# Nanobody recognition of a charged helical surface on an ATP cone protein

The site on this ATP cone domain-containing protein from Clostridium thermarum is mostly helical and mixes aliphatic side chains with arginines and carboxylates. A nanobody must cover the nonpolar groups while leaving each nearby charge either solvated or paired. All structures and binding outcomes here are computational predictions, not measurements.

Target sequence: MKVIKKDRSIQDFDLRKTVLSIERASDDSNESINESDAENIANSITRELNKLGINMIESYKIKDIIIKVLQELGFNGLANIYARGSKQ

Starting nanobody: QVQLQESGGGSVQAGGSLRLSCVASGSISSIASYDWYRQAPGKQRELVAGILRLGVKMYGDFVKGRFTISRDNAKNTVYLQMDSLKPEDTAVYYCAALVRRPDGPLENYWGHGTQVTVSS

Here is the predicted structure of the unmutated complex.
């Protein structure tokens, strides 16, 4: 999957860096996540992206999907911190 | 500030197995992920596998379940178990680390690489 950045450049989607950003947001919050939480988050993001059935996506739409996944998994505090601090 | 040393490369026949090791030293508490990359002659370097600080594992699509990344935190060592090897897996394999900086972007550190050769 390709990502269209704000500057219109195109890059490969890197789930690894996405999950690392979520881990950092967790470290900056009172809402710690463990390995099982991180795996569930990563798997849920992958499932949501696959449901779109597209090969290219704008970066702000990926951010929206990540926030939705965090909220649906019950990590509302983490979702708020991610929304404020993430600069993908 | 982070040093990475690969070992375990070598020659093997198709269908065989190898286990690569990477020992990390230096400011290892700052490591956000350990990764394995490979580069075949005339090709771009590509991600093989990564293991994140919390233990989440990720693999390149070409791996298709044949390789397994793991980590021993007591030894500061990351492993790549490579099974069902094919001639197209022939490459130099690099250990890499993404290091988290306090106020900056993630920074890559690279090992020197270890040769894997798979004969038909």
């Amino acid at each position: 999957m390709k990502v269209i950045k704000k500057d219109r450049s195109i890059q490969d989607f890197d789930l690894r860096k996405t999950v690392l950003s979520i881990e950092r947001a967790s470290d900056d919050s009172n809402e710690s996540i463990n390995e099982s939480d991180a795996e569930n988050i990563a798997n849920s993001i992958t499932r949501e992206l696959n449901k779109l059935g597209i090969n290219m996506i704008e970066s702000y739409k990926i951010k929206d999907i990540i926030i939705k996944v965090l909220q649906e998994l019950g990590f509302n505090g983490l979702a708020n911190i991610y929304a404020r601090g993430s600069k993908q | 500030q982070v040093q990475l040393q690969e070992s375990g490369g070598g020659s093997v026949q198709a269908g065989g197995s190898l286990r690569l090791s990477c020992v990390a030293s230096g400011s290892i508490s700052s490591i956000a992920s350990y990764d394995w990359y490979r580069q075949a002659p005339g090709k771009q370097r590509e991600l093989v596998a990564g293991i994140l600080r919390l233990g989440v594992k990720m693999y390149g699509d070409f791996v298709k379940g044949r390789f397994t990344i793991s980590r021993d935190n007591a030894k500061n060592t990351v492993y790549l178990q490579m099974d069902s090897l094919k001639p197209e897996d022939t490459a130099v394999y690099y250990c890499a680390a993404l290091v988290r900086r306090p106020d900056g972007p993630l920074e890559n550190y690279w090992g020197h690489g270890t040769q894997v050769t798979v004969s038909s």

Each mutant is built on the running best and compared with it. Mutations always refer to the nanobody, and numbering is sequential along each chain.

## S33D

S33D is predicted to weaken binding greatly. The CDR1 serine only grazes target R16 and L20, and the mutant has no reliable bound arrangement. Aspartate could in principle pair with the arginine, but desolvating it beside the leucine may cost too much.

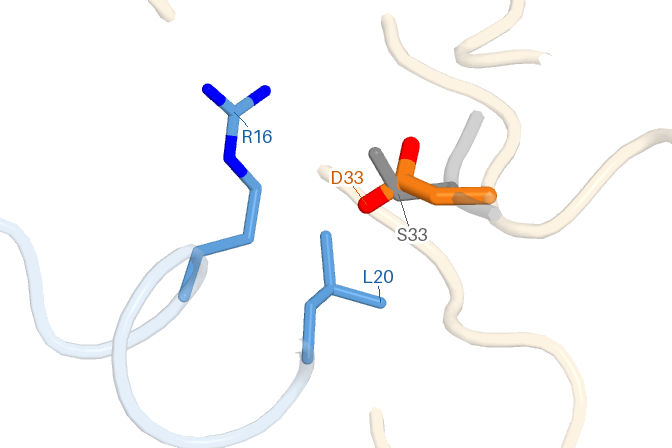
S33D beside target R16 and L20, with the old side chain gray, the new one orange and target residues blue. The close-ups each come from a single predicted structure, whose polar contacts are dashed; the discussion ignores those that don't recur across predictions.

## L52R+R100I+R101E

L52R+R100I+R101E ranks far lower than the starting design. Binder L52 lies against target R16, V19 and L20, so arginine brings positive charge to a partly nonpolar, already cationic spot. R100I also removes a side chain that hydrogen-bonds to the target L20 backbone. The mutant cannot be placed confidently, and the individual effects are inseparable.

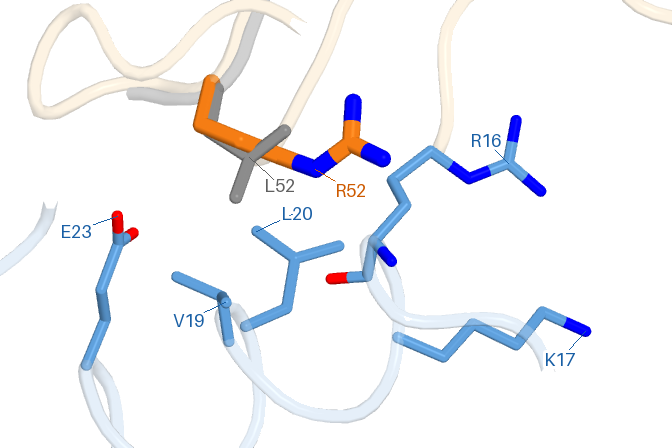
L52R overlaid on the earlier design's pose, near target R16, V19 and L20.

## M58F

M58F is predicted to strengthen binding and becomes the running best. The CDR2 phenylalanine keeps methionine's contacts with target L15 and R16 but gives up V19. Binder L52 gains packing against target E23, while binder L54 gains a backbone hydrogen bond to E23 and contact with A38. These may outweigh losses elsewhere, including the hydrogen bond from framework Y37 to target R16.

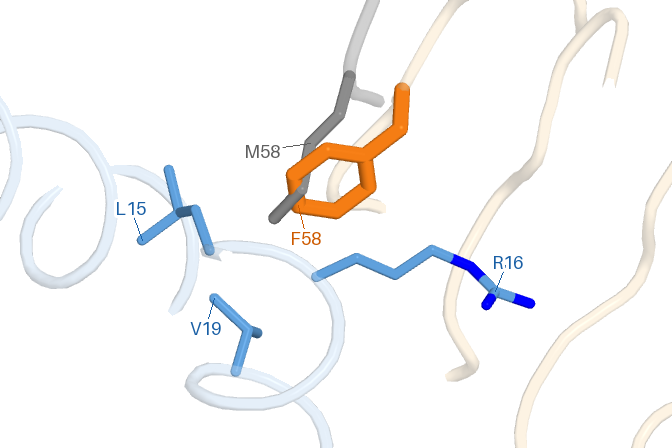
M58F with target L15, R16 and V19.

## V56F

V56F is predicted to destabilize the complex markedly. The CDR2 valine sits against target V19 and A38, whereas phenylalanine reaches L15, V19 and A42. Binder F58 loses its own contact with target L15, suggesting that the two rings compete for space.

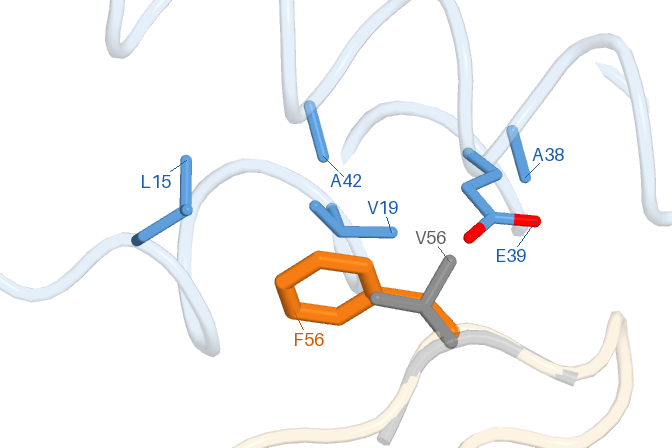
V56F among target L15, V19, A38 and A42.

## A32M

With A32M, predicted binding is essentially unchanged, and alanine is retained. This CDR1 alanine skims target L20 and E23, while methionine rests against E23 and R24. Binder R100 loses its packing on target R24, so the new contacts may amount to an even exchange.

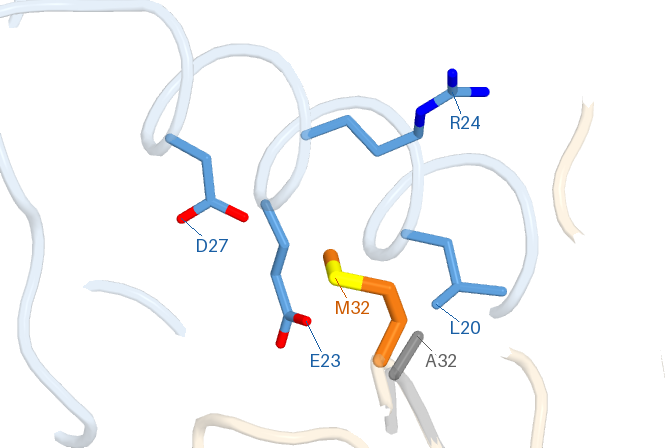
A32M near target L20, E23 and R24.

## F58Y+L98V+R100F

F58Y+L98V+R100F is predicted to diminish binding sharply. It adds a hydroxyl near target L15 and R16, shortens a CDR3 leucine near R16 and L20, and replaces the arginine lying against target R24. No dependable complex emerges to show which change matters most.

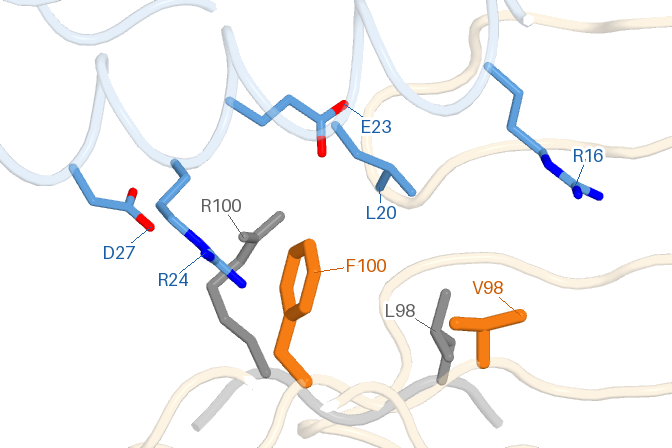
R100F and L98V with target R16, L20, R24 and D27.

## F58W

F58W ranks far lower than the running best. Phenylalanine fits against target L15 and R16, but the tryptophan mutant finds no convincing placement. The larger indole probably exceeds the room available.

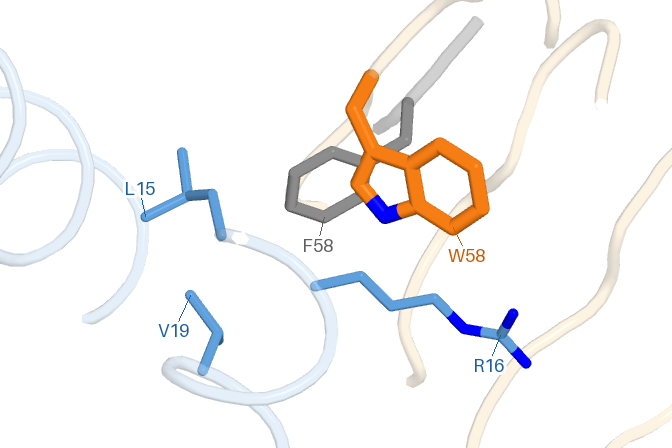
F58W beside target L15, R16 and V19.

## A32P+L52H+L98M

Together, A32P+L52H+L98M are predicted to weaken binding severely, leaving the bound geometry uncertain. Binder A32 and L98 make only glancing contacts, while L52 covers target V19, L20 and E23. A polar histidine there is a plausible cause, although proline could also distort CDR1.

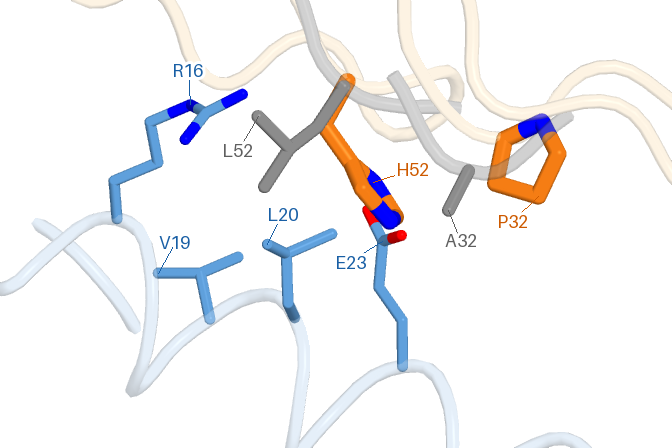
L52H and A32P overlaid on the earlier design's pose, with target V19, L20 and E23.

## L106E

L106E is predicted to boost binding and joins M58F in the running best. The CDR3 leucine brushes target L20, and the glutamate instead brushes R24. Attraction to that arginine may help, though no salt bridge appears at this stage. The contacts alone explain little: binder L54 gains packing on target E35, but several interactions disappear, including framework R71's salt bridge to the same residue.

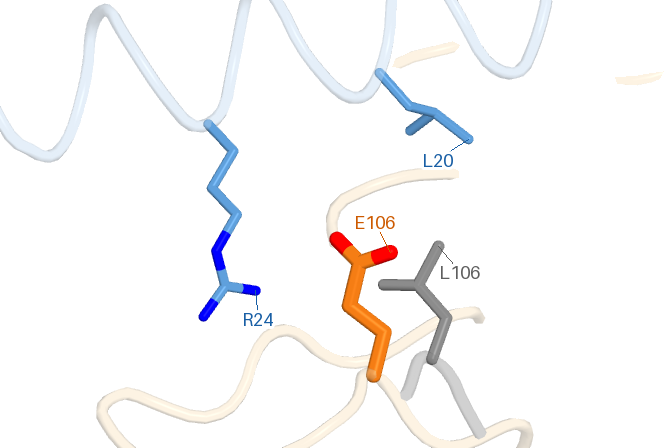
L106E near target L20 and R24.

## R100W

R100W ranks lower and is not kept. In the running best, this CDR3 arginine lies against target R24, despite their like charges, and forms a salt bridge with D27. Tryptophan contacts target L20 and R24 but cannot supply the ion pair, and binder S33 loses a hydrogen bond to target R16. The added nonpolar contact apparently falls short of repaying these losses.

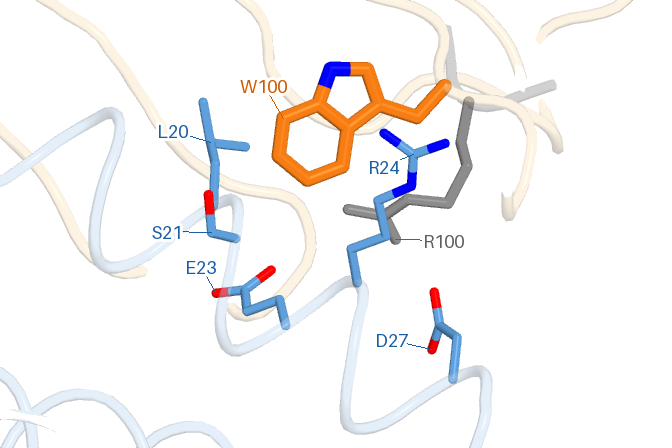
R100W with target L20, R24 and D27.

## L52F+L54K+L98E

L52F+L54K+L98E is predicted to destabilize the complex greatly, and no trustworthy pose results. All three leucines serve as packing residues: L52 on target V19, L20 and E23, L54 on target E23, I33, E35 and A38, and L98 on target L20. Enlarging one and charging the other two probably spoils this layer.

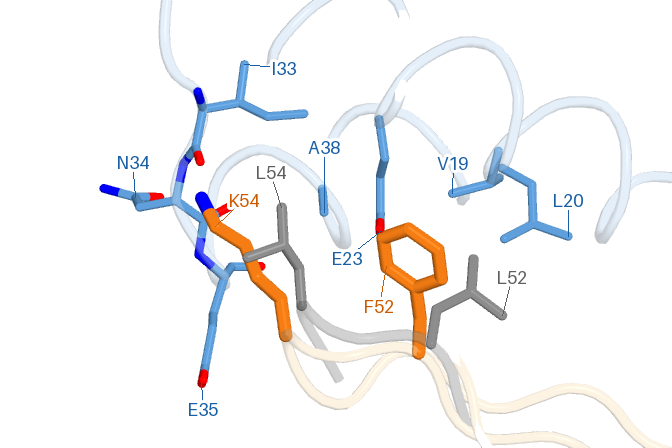
L54K and L52F overlaid on the earlier design's pose, among target V19, L20, E23, I33 and E35.

## F58I+R101G+E106L

The mutant F58I+R101G+E106L ranks far lower. Isoleucine retains target L15 and R16 but misses V19, which phenylalanine reaches in the running best. Binder R101's backbone hydrogen bond to target R24 disappears with glycine, which may also loosen CDR3. E106L reverses an earlier favorable mutation, though the loss cannot be assigned to any one change.

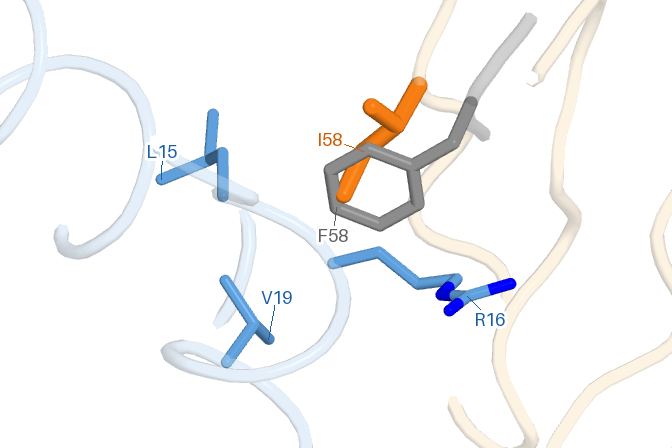
F58I against target L15, R16 and V19.

## L52E+R53M+R100Y

L52E+R53M+R100Y is predicted to diminish binding drastically. Binder R53 and R100 both form salt bridges with target D27, and this mutant removes the pair while putting a carboxylate beside target V19 and L20. Either disturbance could explain why it lacks a well-defined binding mode.

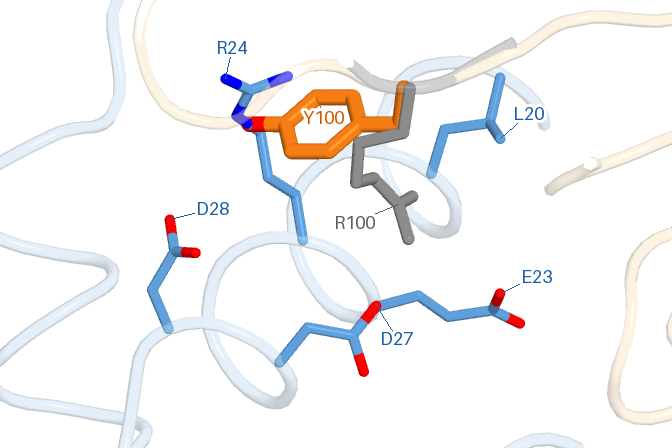
R100Y overlaid on the earlier design's pose, near target L20, R24 and D27.

## S33A+F58I+P105S

S33A+F58I+P105S is predicted to stabilize the complex, and all three mutations carry forward. Alanine gives up serine's hydrogen bond to target R16, isoleucine again holds L15 and R16 without V19, and binder position 105 makes no lasting contact before or after. Meanwhile, binder V56 gains target V19 and A42, and framework R71 recovers its salt bridge with target E35.

The benefit may come from this resettling of the interface. Since F58I occurs in both a lower-ranked and a higher-ranked combination, its own contribution remains unresolved.

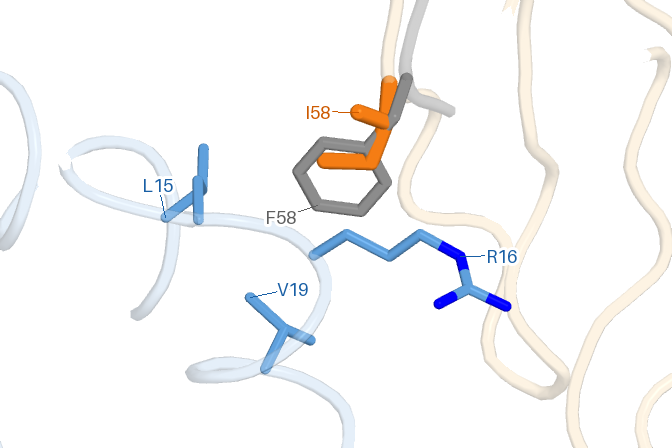
F58I with target L15, R16 and V19.

## R53N+R100Y+E106L

R53N+R100Y+E106L is predicted to weaken binding profoundly. In the running best, binder R53 and R100 pair with target D27, and binder E106 now pairs with target R24. Neutral replacements cannot form these salt bridges, a likely reason that no credible complex is found.

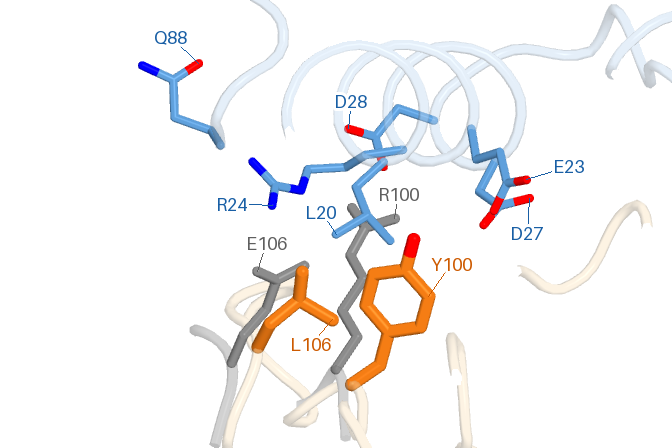
R100Y and E106L overlaid on the earlier design's pose, with target L20, R24 and D27.

## R53H

R53H ranks far lower, with no reliable docking geometry. Histidine is shorter than arginine and mostly uncharged at neutral pH, making it a poor partner for target D27. This single mutation suggests that the CDR2 salt bridge matters even when binder R100 is present.

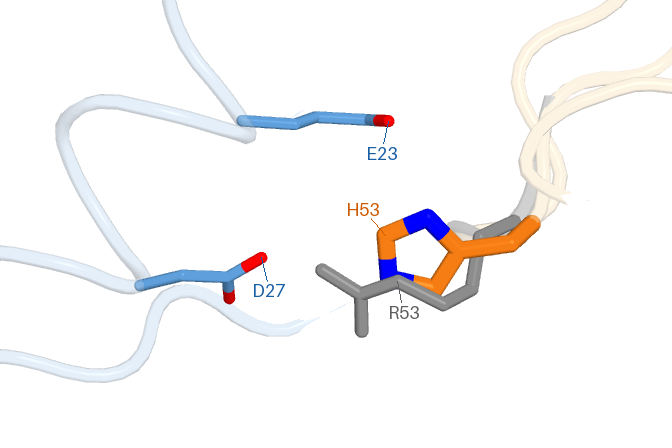
R53H beside target E23 and D27.

## The design carrying S33A+M58I+P105S+L106E

The best design overall carries S33A+M58I+P105S+L106E. It ranks far higher than the starting nanobody, and its interface is predicted with confidence.

Final sequence: QVQLQESGGGSVQAGGSLRLSCVASGSISSIAAYDWYRQAPGKQRELVAGILRLGVKIYGDFVKGRFTISRDNAKNTVYLQMDSLKPEDTAVYYCAALVRRPDGSEENYWGHGTQVTVSS

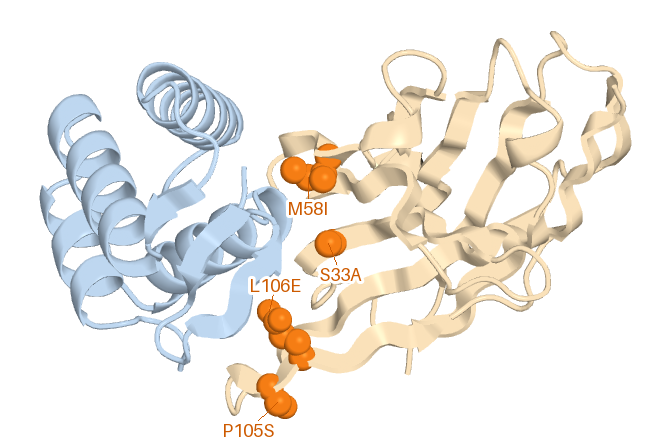
The whole final complex, with the target pale blue, the binder pale orange and side chains that differ from the start as orange spheres.

## What the target asks of a binder

The predictions favor a nonpolar CDR2 surface, with binder L52, L54, V56 and I58 covering target L15, V19, L20, I33, A38 and A42, assisted by L98 from CDR3. Size matters: position 56 prefers valine to phenylalanine, while position 58 accepts phenylalanine, or isoleucine in a suitable background, but not tryptophan.

Around this core, they favor complementary charges: binder R53 and R100 for target D27, binder E106 for target R24, binder D35 for target R16 and binder R71 for target E35. Single mutations support the choices at 53, 100 and 106, whereas the last two pairs rest on modelled contacts alone.

The predictions disfavor aspartate at binder position 33, where serine or alanine serves, and the replacement of either arginine facing target D27. Polar or bulkier substitutes for the core leucines also look unfavorable, although that evidence comes only from combined mutations.